The target is the FKBP-type PPIase domain of trigger factor from Nitrosomonas eutropha.

Target sequence: GDRVNINYQGSLDGKNFAGGQADNYSVILGNGHLLEDFEASILGMSTGQEKTFDMTFPEDYSGKEVAGKKVTFTITLNKVEAPKLP

Starting minibinder sequence: MSEMIRRLMELLEELHDKGFVSDADFFYYATIFHNAATNPNYDPKIFEEARKDFMEIVEKARAAQ

Co-folded model of the target and the binder:
Amino acid sequence: GDRVNINYQGSLDGKNFAGGQADNYSVILGNGHLLEDFEASILGMSTGQEKTFDMTFPEDYSGKEVAGKKVTFTITLNKVEAPKLP
Amino acid sequence: MSEMIRRLMELLEELHDKGFVSDADFFYYATIFHNAATNPNYDPKIFEEARKDFMEIVEKARAAQ
């Protein structure tokens, strides 16, 4: 898949949590390197777009601060870094 | 990025490819390690807790192979 550069910020009840924010994070789509719901949100975005969505982490997630809880993410798509066609 | 964090990222990718790390856990650890590598003032307690927890997964994966 394409490599994208994103900023994101997640909050639990208005508070930051470990693993919930990043700036200028480059990741390849389609490799399972992002949560499925998170990645699906990016697939519909245009470069420069910002989107906010909620997702719930599983109870056995290693990030105990958010395991089993609903988190709000705001994502900005900064760049698509090796776009292929359509 | 620091040499230790580079090694952690390589190991994280390897274990994810082998099925020892779920997509959700990959997202968690990769984000924290990225922040630790790119922000010199990132909270070291957040990084150290994540590193400790990840190394437990690594040790379990090694014991299972």

Every structure described here, and every gain, loss or lack of change in binding, is computed rather than measured.

What happens when T31Y puts an aromatic ring on the binder's second helix? The candidate is expected to be a weaker binder. Thr31 hydrogen-bonds to target Tyr8 and rests against Tyr8 and Gly19, whereas the tyrosine version cannot be placed reliably on the target. The ring may be too bulky here.

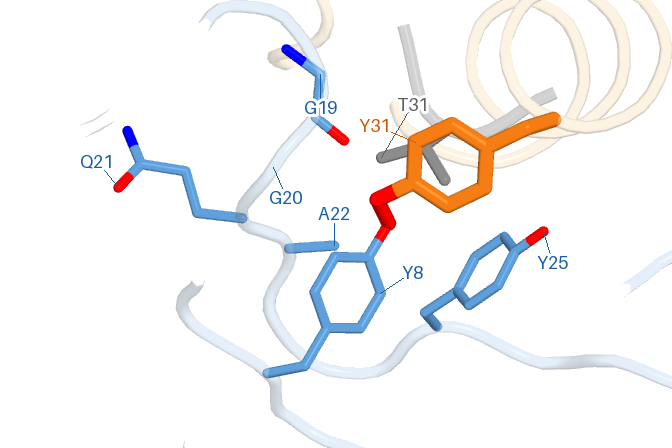
T31Y near target Tyr8 and Gly19, with the old side chain in gray, the new one in orange and target residues in blue. In every panel, a dashed line is a polar contact in that particular model; the description keeps to bonds found in a majority of the models.

How does H34E, further along that helix, fare? It is expected to weaken binding. His34 hydrogen-bonds to the backbone of target Asp23 and lies against target Tyr25; with glutamate, the bound arrangement is uncertain. Plausibly, a carboxylate replaces neither histidine's ring nor its ability to donate a hydrogen bond.

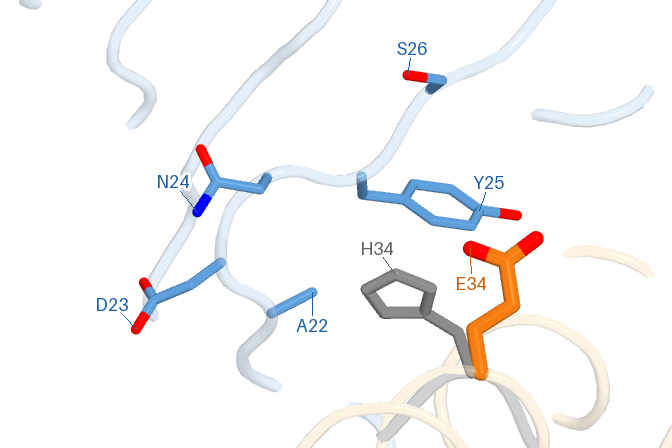
H34E laid onto the parent's pose, near target Asp23 and Tyr25.

What does I46M do in the third helix? Expected binding is about the same, so the parent sequence stays. Branched isoleucine and flexible methionine both touch target Ala18.

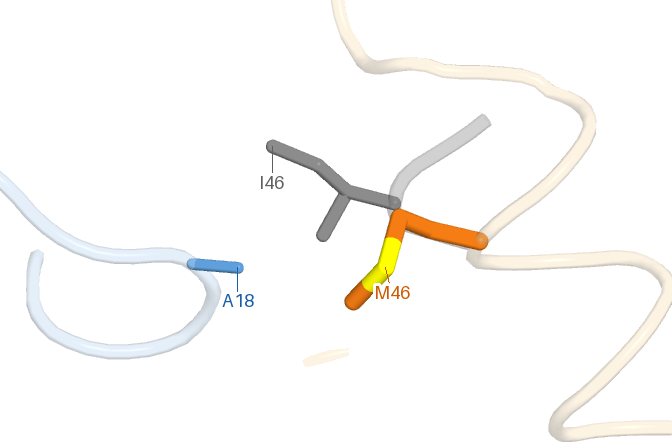
I46M beside target Ala18.

What if D23Y swaps an acid for an aromatic side chain in the second helix? No real change in binding is expected, and the mutation is dropped. Either residue sits against Gly32 in a target loop.

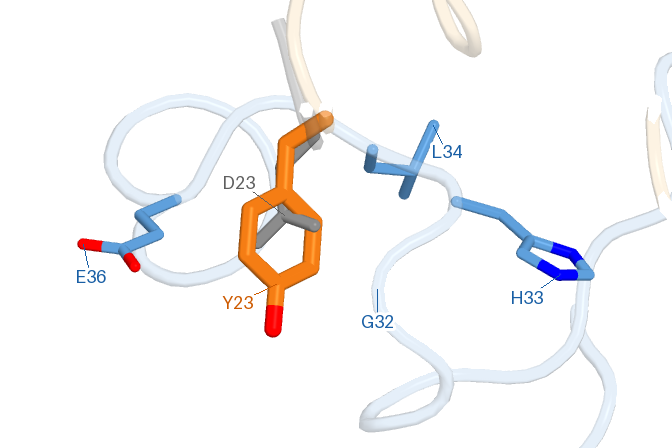
D23Y near target Gly32, His33, Leu34 and Glu36.

How does the third helix take a ring, through I46F? This candidate is expected to bind about as well as the parent sequence and is not kept. Phe46 still meets target Ala18. Elsewhere, gains and losses may cancel: binder Thr31 and Tyr42, for example, gain hydrogen bonds to the target's Gly19 backbone, while binder His16 loses its bond to target Gly32.

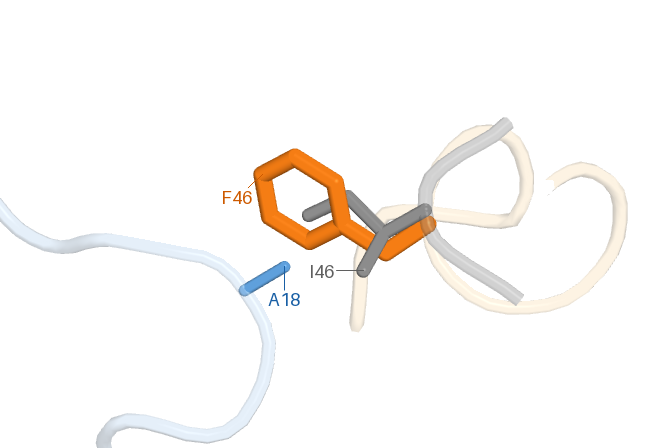
I46F beside target Ala18.

What comes of T31I, which removes a hydroxyl but retains a branched shape? Predicted binding holds level, and threonine stays. Isoleucine gives up the hydrogen bond to target Tyr8 but still touches Tyr8 and Gly19 and adds Tyr25, while binder His16 and Ala24 lose contacts. Shape may matter more here than the hydrogen bond.

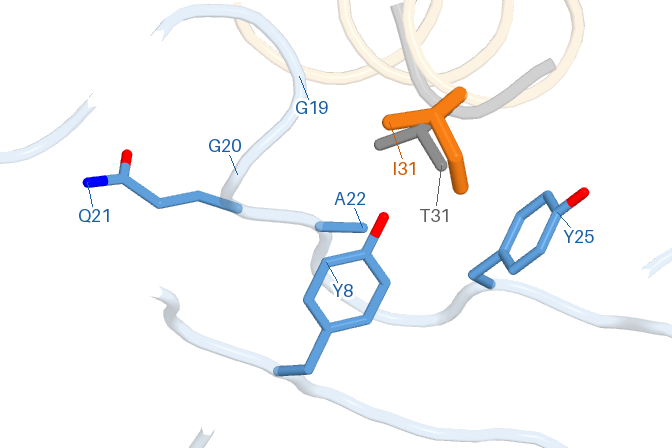
T31I among target Tyr8, Gly19 and Tyr25.

What happens when F27Q trades a ring in the second helix for an amide? The candidate is expected to be a stronger binder and becomes the parent sequence. Phe27 lies against target Tyr8, Leu34, Leu35 and Phe38. Gln27 keeps the Leu34 contact and hydrogen-bonds to the Leu35 backbone, while binder Ala24 and Asp25 gain packing against target Leu35 and Ser62, respectively. Even a hydrophobic patch has polar backbone groups, and pairing with one may explain the gain.

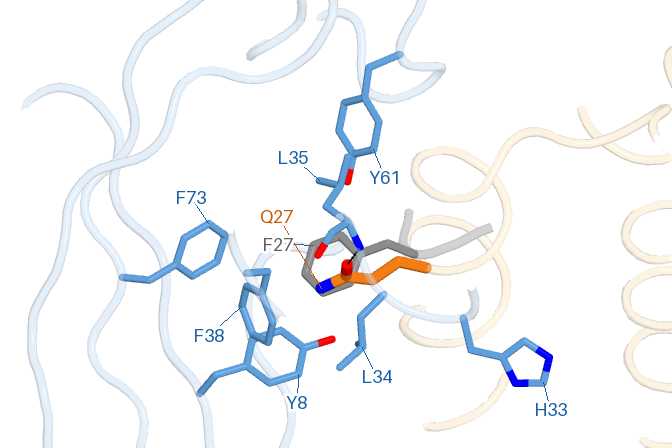
F27Q among target Tyr8, Leu34, Leu35 and Phe38.

And if Q27N shortens that side chain by one carbon? A far weaker binder is expected. Glutamine reaches the target's Leu35 backbone, but asparagine yields no dependable model of the complex. Its amide probably falls short of that partner.

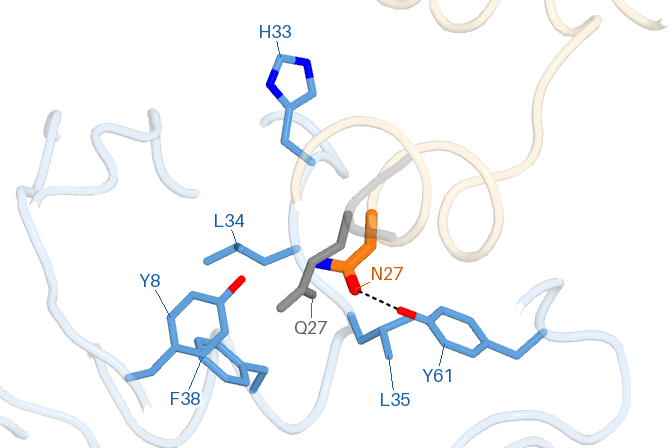
Q27N near target Leu34, Leu35 and Phe38.

How does T31H, which introduces a polar ring, turn out? Binding is expected to be much weaker. Threonine's contacts with target Tyr8 and Gly19 give way to an uncertain placement of the binder. Taken with tyrosine and isoleucine, this suggests that the site suits branched side chains better than rings.

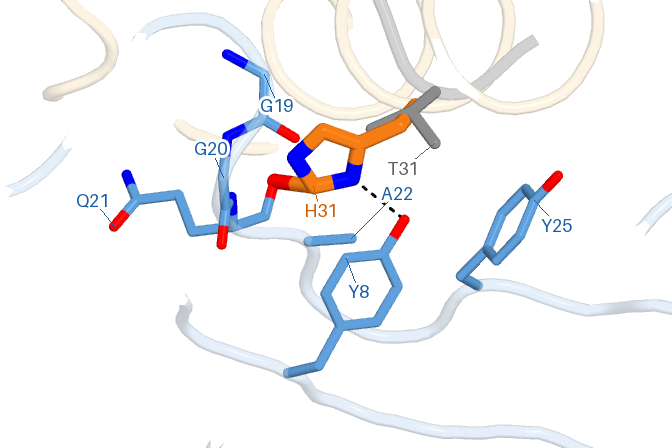
T31H near target Tyr8, Gly19 and Tyr25.

What follows when D25N removes a charge from the second helix? This candidate is expected to be a stronger binder, and the mutation is carried forward with F27Q. Asp25 touches target Ser62 and hydrogen-bonds to its side chain and backbone. Asn25 keeps all of this, adding a bond to the target's Asp60 backbone and contact with Tyr61; binder Tyr28 also reaches target Gly19. The likely advantage is that an amide can donate a hydrogen bond, which a carboxylate cannot.

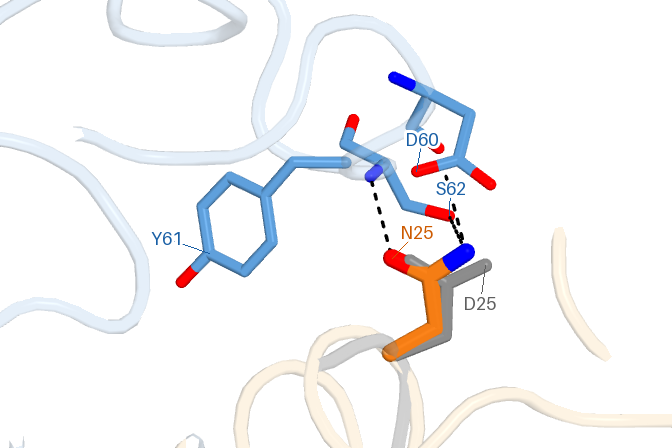
D25N beside target Asp60, Tyr61 and Ser62.

What is the effect of H16V in the first helix? The expected result is a weaker binder. His16 touches target Gly32 and bonds to its backbone, while valine only grazes target His33. Valine seems too short, and a contact gained between binder Ala30 and target Tyr25 does not compensate.

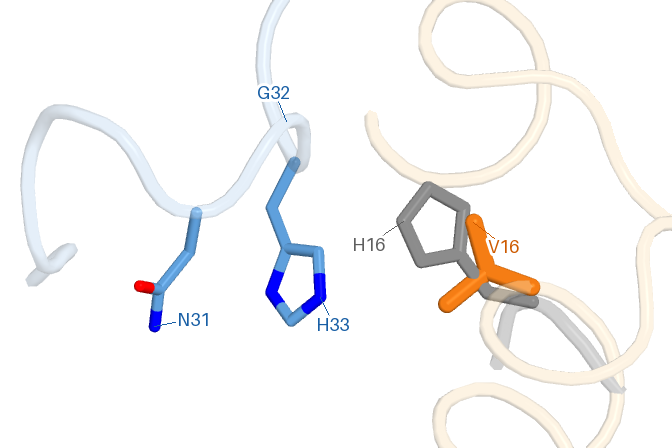
H16V near target Asn31, Gly32 and His33.

What if A24S adds a hydroxyl in the second helix? Expected binding weakens. Both residues nestle against target Leu35, Pro58 and Tyr61, so the contacts alone do not explain it. Burying a hydroxyl among these largely nonpolar neighbours may be costly.

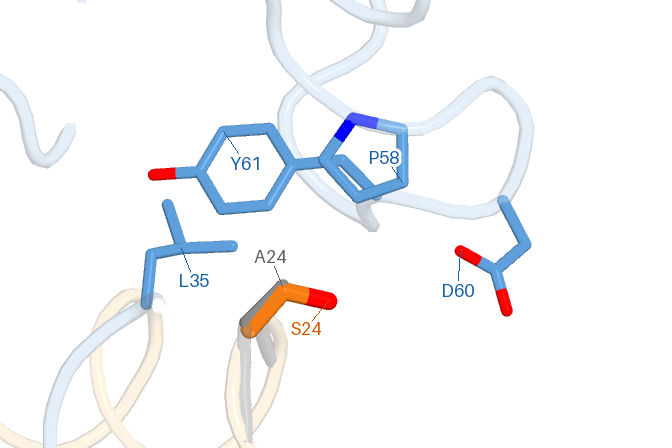
A24S among target Leu35, Pro58 and Tyr61.

How does the same helix respond to F26S? The candidate is expected to be a weaker binder. Phe26 leans on target His33, whereas serine finds no lasting contact, presumably because it lacks the ring's reach and surface.

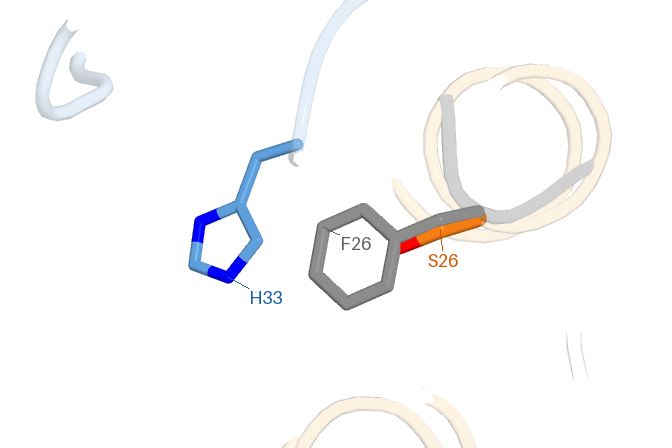
F26S beside target His33.

What does a flexible, nonpolar side chain do in H16M? The candidate is expected to be neither stronger nor weaker, so histidine stays. Methionine loses the hydrogen bond to target Gly32 but still touches that residue, and binder Asp23 gains contacts with target Leu34, Leu35 and Glu36. The contrast with valine suggests that reaching Gly32 matters.

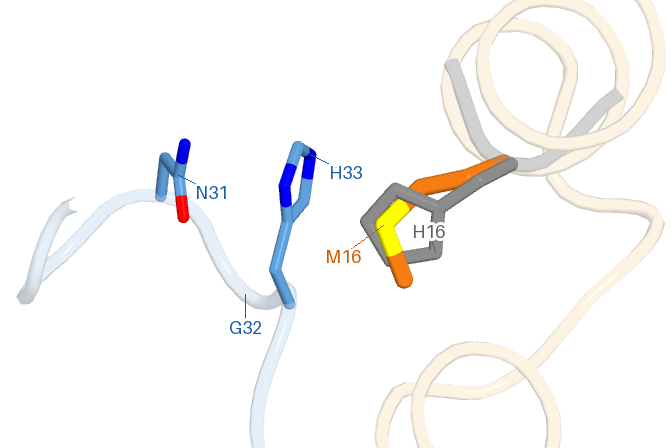
H16M near target Asn31, Gly32 and His33.

Where does D23F, another swap of acid for ring, lead? It gives what is expected to be a far weaker binder. Contact with target Gly32 persists, but binder Asn25 loses target Tyr61 and binder Tyr28 loses target Gly19, hinting at a shifted helix. Tyrosine here is neutral in an earlier parent sequence, so bulk alone does not explain the drop.

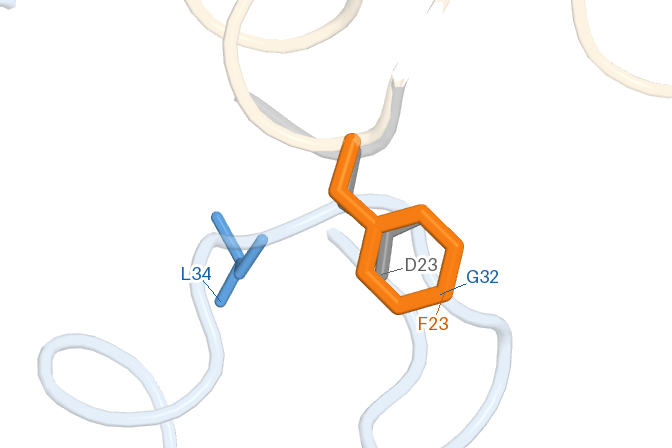
D23F near target Gly32 and Leu34.

What happens when Q27W offers the hydrophobic patch a tryptophan? Weaker binding is expected. Trp27 hydrogen-bonds to target Tyr8 and touches target Tyr8, Tyr25, Leu34, Leu35, Phe38, Met55, Phe57 and Phe73. Yet glutamine's bond to the Leu35 backbone is gone, and binder Ala24 loses target Tyr61. A well-placed polar contact appears to outweigh broad packing here.

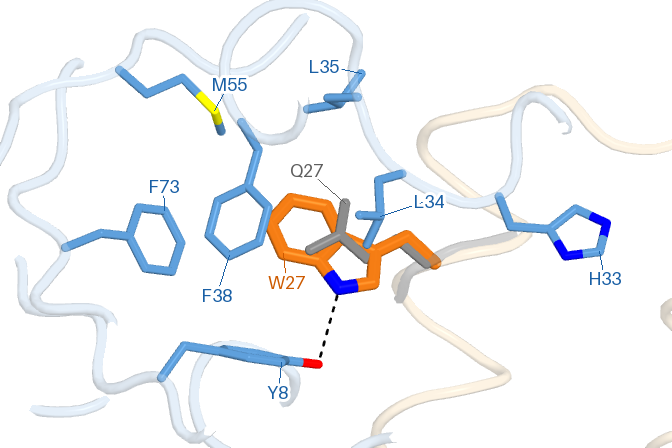
Q27W among target Tyr8, Leu34, Leu35, Phe38, Met55 and Phe73.

How does D23N, exchanging an acid for its amide, compare? It is expected to make a stronger binder and is kept. Both residues simply touch target Gly32, so the contacts leave the gain unexplained. Removing a negative charge near target Glu36 might help, though the uncharged aromatic variants show that this is not sufficient.

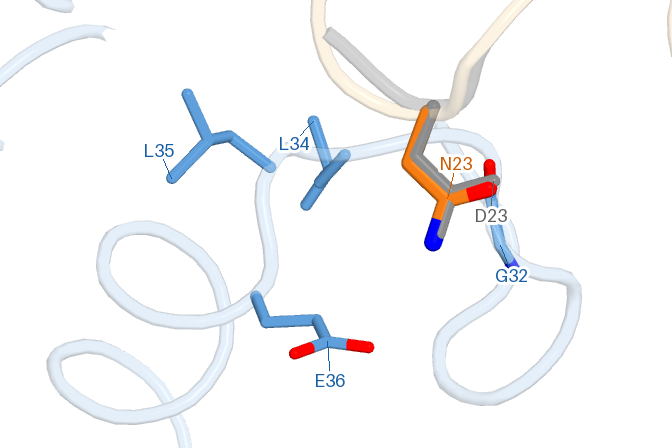
D23N near target Gly32, Leu34, Leu35 and Glu36.

The best design overall combines D23N, D25N and F27Q. It is expected to be a far stronger binder than the starting sequence, and its interface is predicted with confidence.

Final sequence: MSEMIRRLMELLEELHDKGFVSNANFQYYATIFHNAATNPNYDPKIFEEARKDFMEIVEKARAAQ

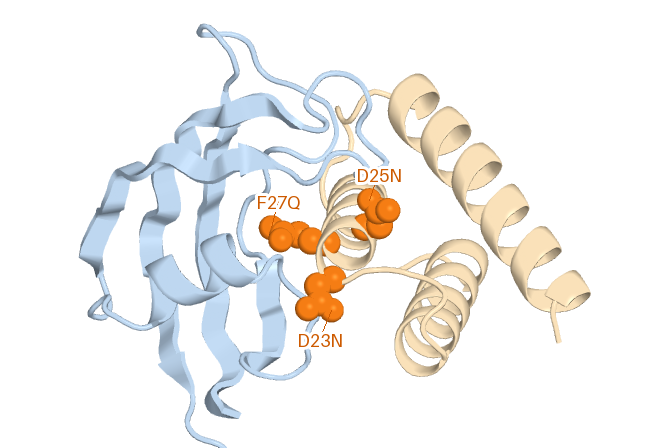
The final complex, with the target in pale blue, the binder in pale orange and the side chains changed by D23N, D25N and F27Q as orange spheres.

For this target, the predictions favor an interface carried by the binder's second helix, with amides at key positions. Binder Gln27 has the length to bond to the target's Leu35 backbone, Asn25 engages the target loop from Asp60 to Ser62, and Asn23 sits against target Gly32. Around them, the binder does best with a small, nonpolar Ala24, a large Phe26 against target His33, a branched threonine or isoleucine at 31, and His34 against target Tyr25. Position 16 in the first helix needs enough reach to touch target Gly32, as histidine and methionine have. Binder Tyr28, Tyr29, Ile32 and Asn35 also make contact, though their alternatives are untested, while position 46 tolerates methionine or phenylalanine.

The predictions disfavor rings at binder position 31, a shorter amide or an aromatic residue in place of Gln27, serine at 24 or 26, valine at 16, glutamate at 34 and phenylalanine at 23.